Engineer: The surface this binder covers combines a helix, strands and loops, including the C-terminal tail, of the putative toxin Rv3098A/RVBD_3098A from Mycobacterium tuberculosis.

The target sequence is: MVIRGAVYRVDFGDAKRGHEQRGRRYAVVISPGSMPWSVVTVVPTSTSAQPAVFRPELEVMGTKTRFLVDQIRTIGIVYVHGDPVDYLDRDQMAKVEHAVARYLGL

The starting minibinder, 65 residues long, is: SGLTREERAEKAFVIVLILEFLEEGDPELMKAAIEFAEKKNVEFSDDNQAFIDEGIEEYRRRLAS

Predicted structure:
Amino acid sequence: MVIRGAVYRVDFGDAKRGHEQRGRRYAVVISPGSMPWSVVTVVPTSTSAQPAVFRPELEVMGTKTRFLVDQIRTIGIVYVHGDPVDYLDRDQMAKVEHAVARYLGL
Amino acid sequence: SGLTREERAEKAFVIVLILEFLEEGDPELMKAAIEFAEKKNVEFSDDNQAFIDEGIEEYRRRLAS
């Protein structure tokens, strides 16, 4: 079971487009909380990615971190590893949610 | 303005599943998107619906081949 708003270690594999994050990363789970969890929607994080309007910068895991909304993905839950390493509070999660809504045209 | 956080999360989930289907071609992703949207009665703006319709048409095309 994964927790919406929690940050996990995630293995993205290598089957994706060349510009996307690959391999082991941290990502926040943004999937709806009321679903069976065979797949989850995540937003990858990076401390080194270039700034962008869809990449809110928040302090998580003890450092300033960009949330790469423009690389939002759905992955199988089996690729989410271990316990949460951090959690976004309500205000932080709202900033990520707002960026997701703008990116997707919601 | 009119959407709850849960409604936005549901819409995002459907849209991202369709994006993954179009990129990777796994029909189970599109099947999941359709089933979830129907079960939750997820409604979309005209622009989002046009994108979803493109996904549905591609899905149907692949099933027919």

Analyst: All structures and changes in binding here are computed, not measured.

Engineer: Is binding to the target diminished in the V16L variant?

Analyst: Yes, predicted binding is greatly diminished. In the binder's first helix, V16 nestles against target T41, I72, R73 and T74. With leucine, no reliable bound arrangement emerges, suggesting that this site is particular about shape.

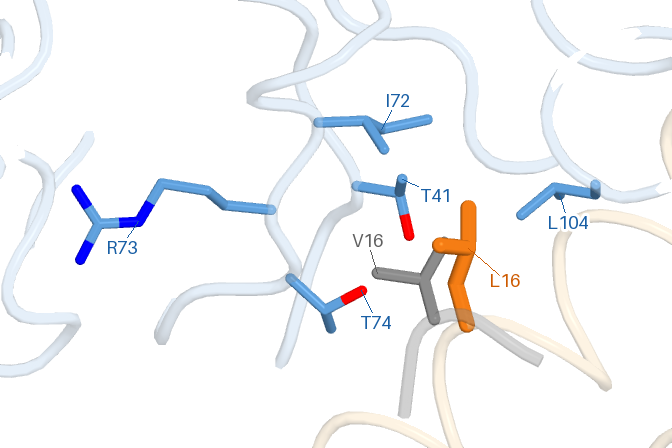
V16L beside target T41, I72, R73 and T74, with the old side chain gray, the new one orange and target residues blue. In every panel, a dashed line is a polar contact in that particular model; the text goes by what most predictions agree on, which may be fewer bonds.

Engineer: My colleague thinks E23D binds more poorly than the running best. Is that true?

Analyst: No, modelled binding is comparable. E23, in the binder's first helix, only grazes target R17, while the shorter aspartate forms a salt bridge with it. Binder K11 loses target L106, however, so gains and losses may cancel.

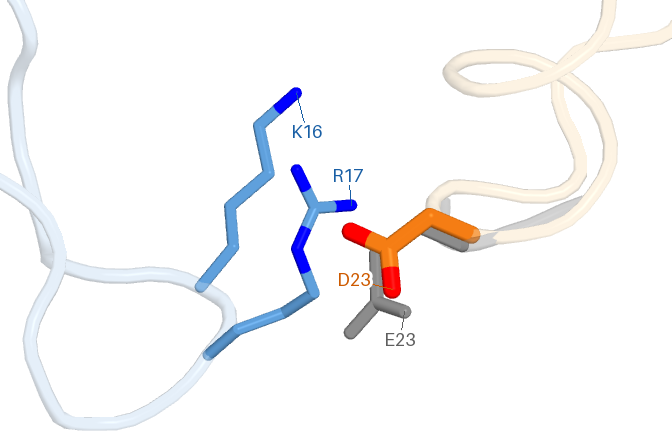
E23D with target K16 and R17.

Engineer: Is S45P a weaker or stronger partner for the target?

Analyst: Apparently neither, in the predictions. Binder loop residue S45 brushes target G105, and proline makes no lasting contact. The serine probably contributes little that could be lost.

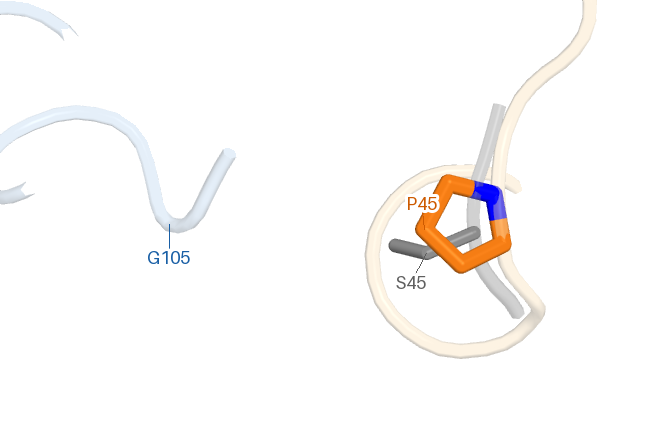
S45P with target G105.

Engineer: Judge V16I: does binding drop?

Analyst: Yes, it is predicted to drop sharply. Isoleucine keeps valine's branching near the backbone, yet the packing against target T41, I72, R73 and T74 gives way to an uncertain placement of the binder. Even one extra carbon seems too much.

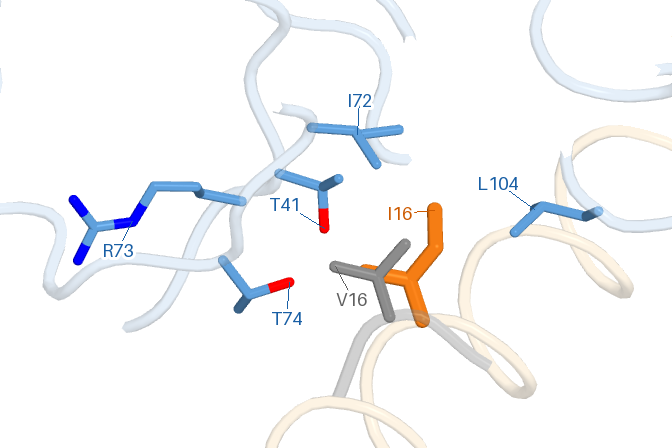
V16I with target T41, I72, R73 and T74.

Engineer: Characterise the effect of R5Y on binding.

Analyst: Unfavourable: computed binding suffers. R5, in the binder's first helix, forms a salt bridge with target E97, despite lying near the positive target R90. Tyrosine cannot supply that charge pairing, which may be why no dependable complex emerges.

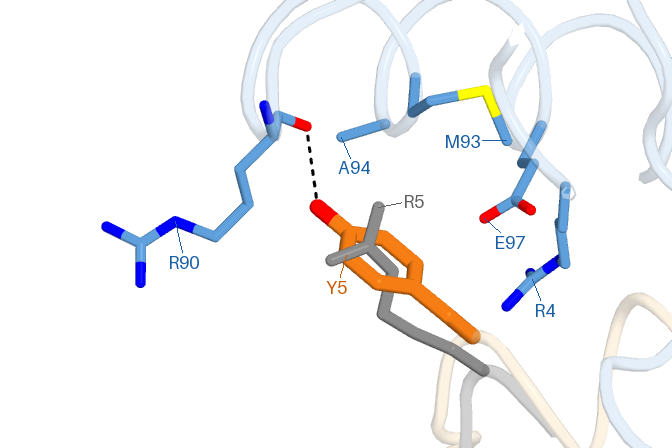
R5Y with target R4, R90 and E97.

Engineer: Compared with the running best, does S45N improve binding?

Analyst: Yes, predicted binding improves greatly, and this becomes the running best. Where serine only skims target G105, asparagine hydrogen-bonds to its backbone. The longer amide side chain plausibly has the reach to fasten the binder's loop to the target's tail.

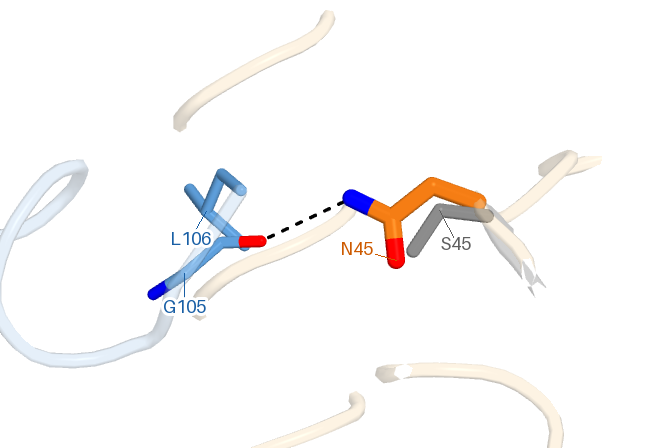
S45N with target G105 and L106.

Engineer: With S45N carried forward, is binding diminished by L17N?

Analyst: No, it is modelled as undiminished. L17, in the binder's first helix, rests against target T74. Asparagine keeps that contact and adds a hydrogen bond, so the position appears to accept a polar group without benefiting. Leucine stays.

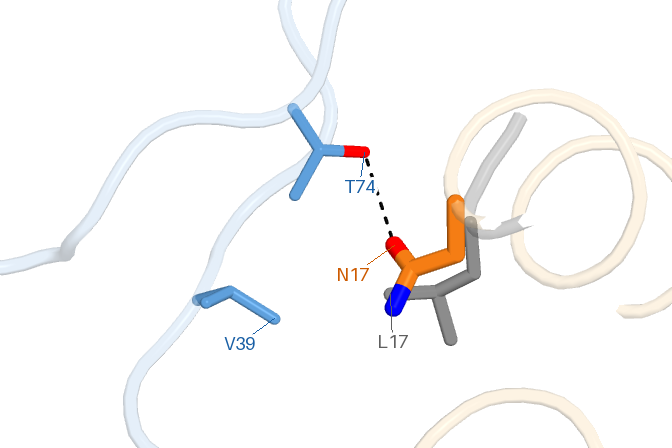
L17N with target V39 and T74.

Engineer: Is my colleague right that N41K binds more poorly than the running best?

Analyst: Yes, the prediction agrees. Neither residue at this binder loop position has a persistent target contact. Elsewhere, binder I15 loses target L104 and binder R5 loses its hold on target R90, while other contacts appear. Any effect is presumably indirect.

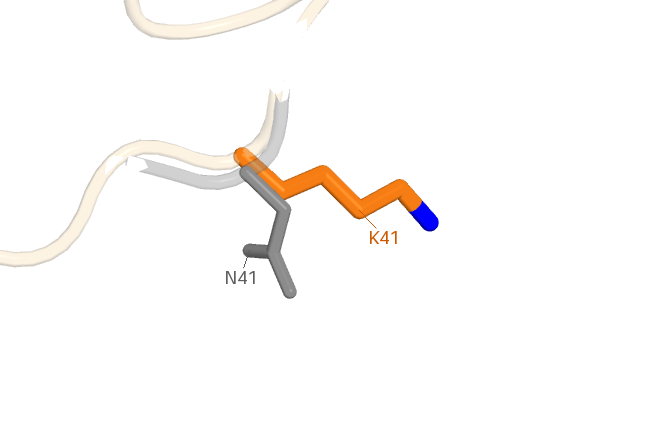
N41K, with no target residue near enough to be drawn.

Engineer: Does A12M make a weaker or stronger partner?

Analyst: Much weaker, it appears from the prediction. A12, in the binder's first helix, lightly touches target V100, L104 and L106. Methionine presses against target I30, T41 and L104, but binder K11 loses target L106 and binder E20 loses its hydrogen bond to target T74. The added bulk may wedge the helix out of position.

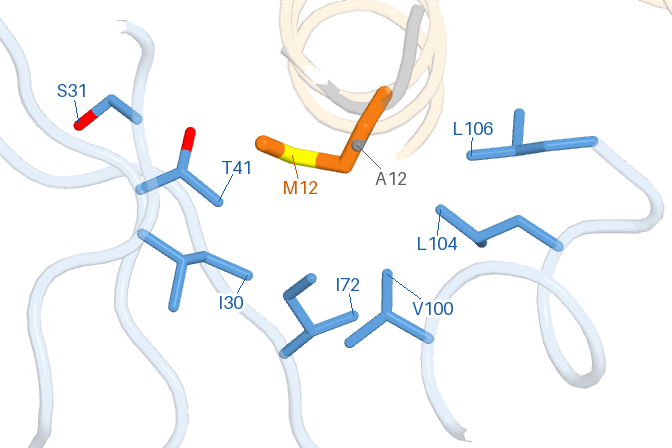
A12M with target I30, T41, V100, L104 and L106.

Engineer: Judge the F36Y variant: does binding drop?

Analyst: No, computed binding holds steady. In the running best, F36 of the second helix just reaches target P32. Tyrosine lies against target M35 and W37, but binder F13 loses target V39, possibly offsetting the gain.

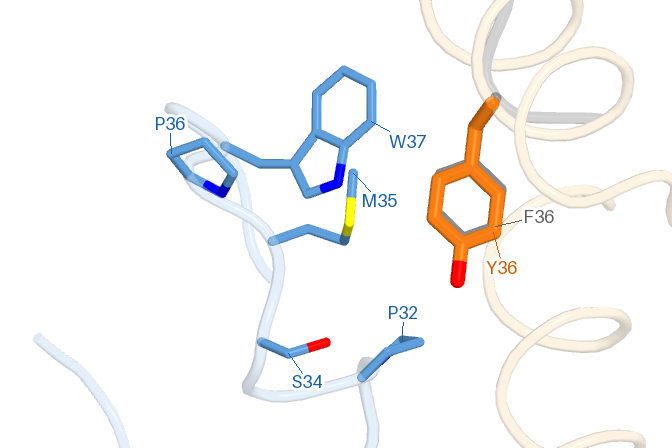
F36Y with target P32, M35 and W37.

Engineer: How would you characterise the effect of I34L?

Analyst: Unfavourable: binding is expected to suffer. Neither side chain at this position in the binder's second helix steadily touches the target. Contacts elsewhere shift as in the N41K trial, but they do not clearly explain the decline.

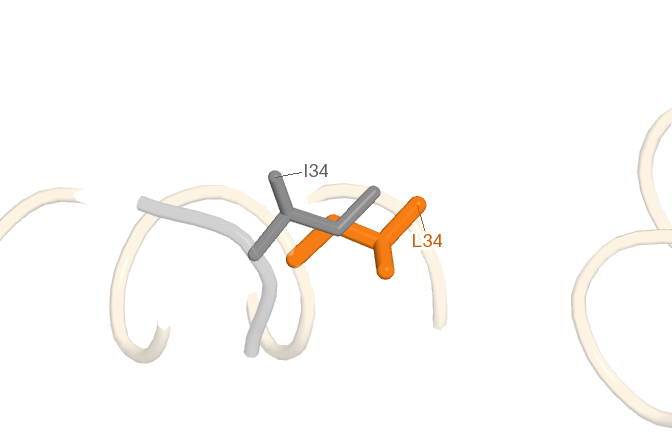
I34L, with no target residue near enough to be drawn.

Engineer: Does V16F improve binding over the running best?

Analyst: No, predicted binding declines steeply. Valine fits against target T41, I72, R73 and T74, whereas phenylalanine leaves the binder without a convincing placement. Together with leucine and isoleucine, this points to a tight size limit.

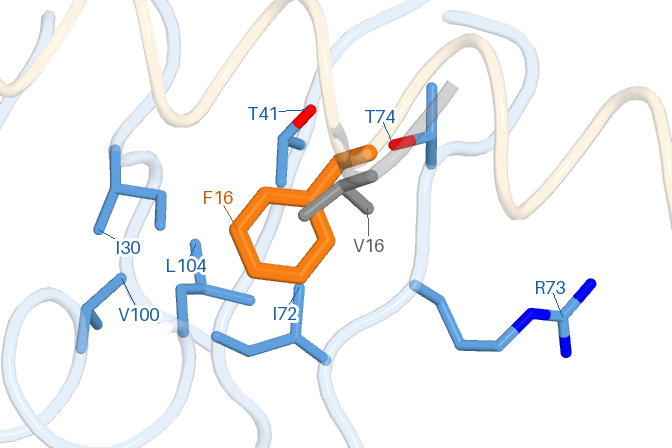
V16F with target T41, I72, R73, T74 and L104.

Engineer: Is binding diminished in the A32W variant?

Analyst: No, it is predicted to be undiminished. A32, in the binder's second helix, touches target W37, while tryptophan meets target P36 and V39 instead. There seems to be room for a large ring, but trading these hydrophobic contacts brings no advantage, and alanine stays.

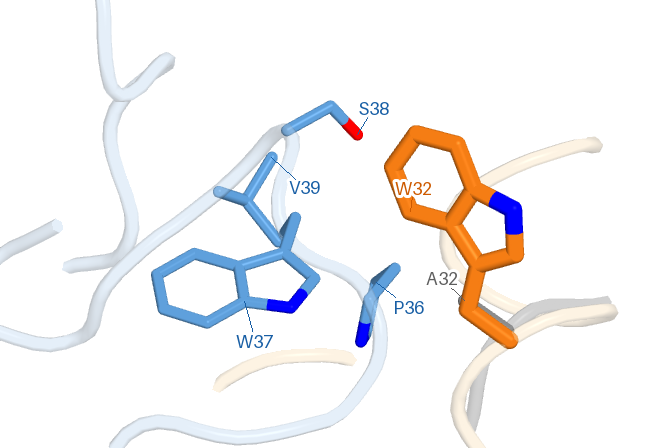
A32W with target P36, W37 and V39.

Engineer: My colleague expects E20N to bind more poorly than the running best. Do you agree?

Analyst: Yes, modelled binding is poorer. E20, in the binder's first helix, forms a salt bridge with target R73, leans on target T74 and hydrogen-bonds to that threonine's backbone. Asparagine retains only the hydrogen bond, which apparently is not enough.

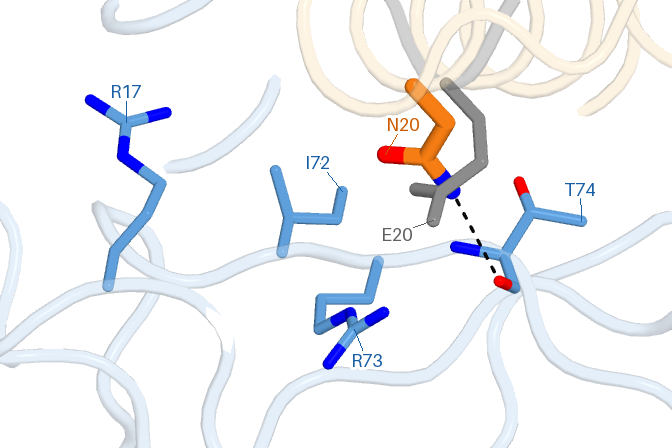
E20N with target R17, R73 and T74.

Engineer: Is E20T a weaker or stronger partner?

Analyst: Stronger, according to the prediction, and it becomes the running best. Threonine also gives up the salt bridge to target R73, but keeps both the hydrogen bond and the packing at target T74. Binder V16 also gains target L104. Set beside asparagine, this suggests that a compact, close fit matters more here than charge.

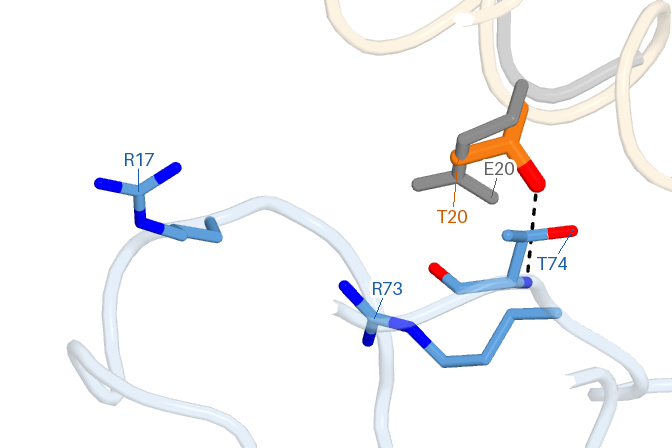
E20T with target R17, R73 and T74.

Engineer: With E20T/S45N in place, judge F36M: does binding drop?

Analyst: No, it is expected to hold steady. Binder F36 now sits against target M35 and W37, and methionine keeps only the former. Like tyrosine, it suggests that this position tolerates different bulky side chains.

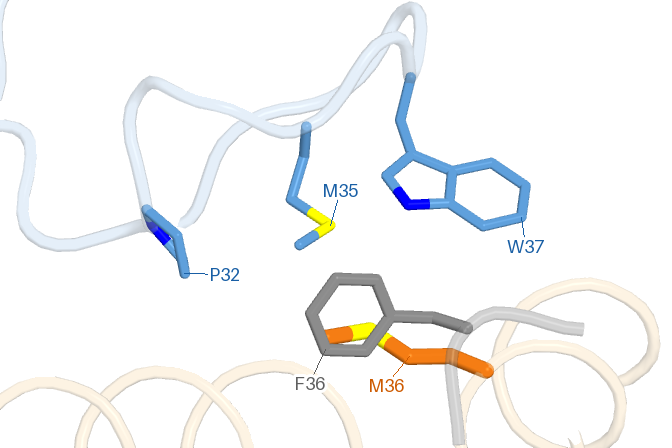
F36M with target P32, M35 and W37.

Engineer: Characterise the effect of the R5K substitution.

Analyst: Neutral: predicted binding is essentially unaltered. Lysine gives up arginine's packing and its hydrogen bond to the backbone of target R90, but keeps the salt bridge to target E97 and avoids nearby positive charges. Given the tyrosine result, charge looks like the useful feature. Arginine stays.

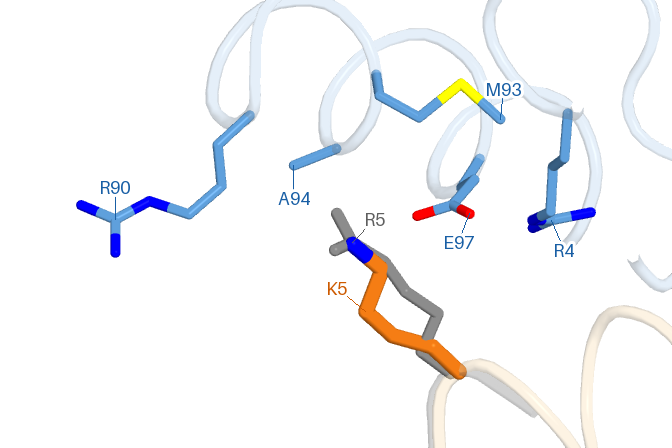
R5K with target R4, R90 and E97.

Engineer: Against the running best, does N48Q improve binding?

Analyst: No, computed binding declines severely. N48, in the binder's third helix, hydrogen-bonds to the backbone of target L104. The longer glutamine bonds to target G105 instead, and binder N45 loses its own bond there. The extra methylene seems to put the amides in competition.

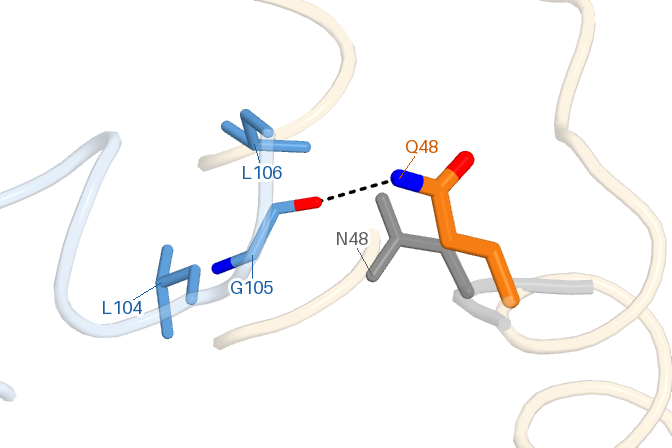
N48Q with target L104, G105 and L106.

Engineer: Is binding diminished in the R8L variant?

Analyst: No, predicted binding is enhanced, making this the running best. R8, in the binder's first helix, contacts target L106. Leucine lies against target E97 instead, and binder A9 gains target R4 and P32. A smaller, uncharged side chain may let the helix settle closer.

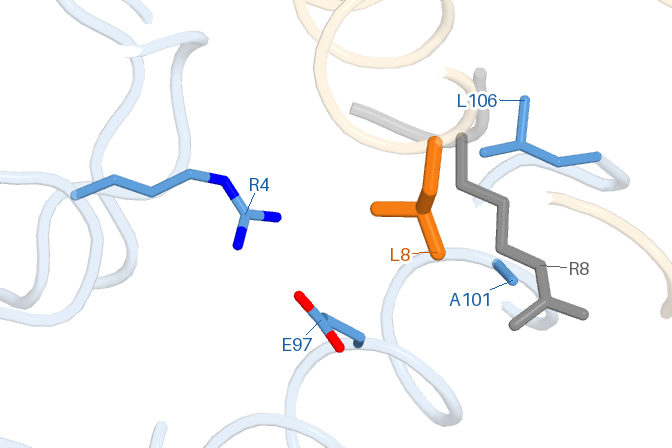
R8L with target R4, E97, A101 and L106.

Engineer: Which design ranks best overall?

Analyst: R8L/E20T/S45N, which is predicted to bind far better than the start and has a confidently modelled interface.

Its sequence is: SGLTREELAEKAFVIVLILTFLEEGDPELMKAAIEFAEKKNVEFNDDNQAFIDEGIEEYRRRLAS

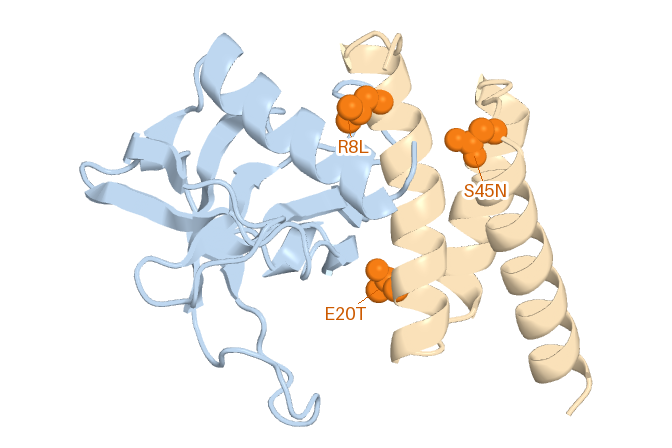
The whole final complex, with the target pale blue, the binder pale orange and the R8L/E20T/S45N side chains as orange spheres.

Engineer: What does this target want from a binder?

Analyst: The predictions favour a closely seated first helix. Binder V16 fits against target T41, I72, R73 and L104, and binder position 12 does best kept small. Binder F13 covers target S31, P32, M35 and V39, while binder K11 and I15 meet target L106 and L104, respectively, though no trial varies those three.

Along that helix, they favour a positive charge at binder position 5 for target E97, leucine at 8, and threonine at 20 to both touch and hydrogen-bond to target T74. At the target's tail, they favour asparagines at binder positions 45 and 48, bonding to the backbone of target G105 and L104, respectively.

Binder positions 17, 23, 32 and 36 tolerate the substitutions tried, whereas I34L and N41K lower predicted binding despite making no steady contact. Above all, the predictions argue against enlarging binder A12 or V16, or lengthening binder N48.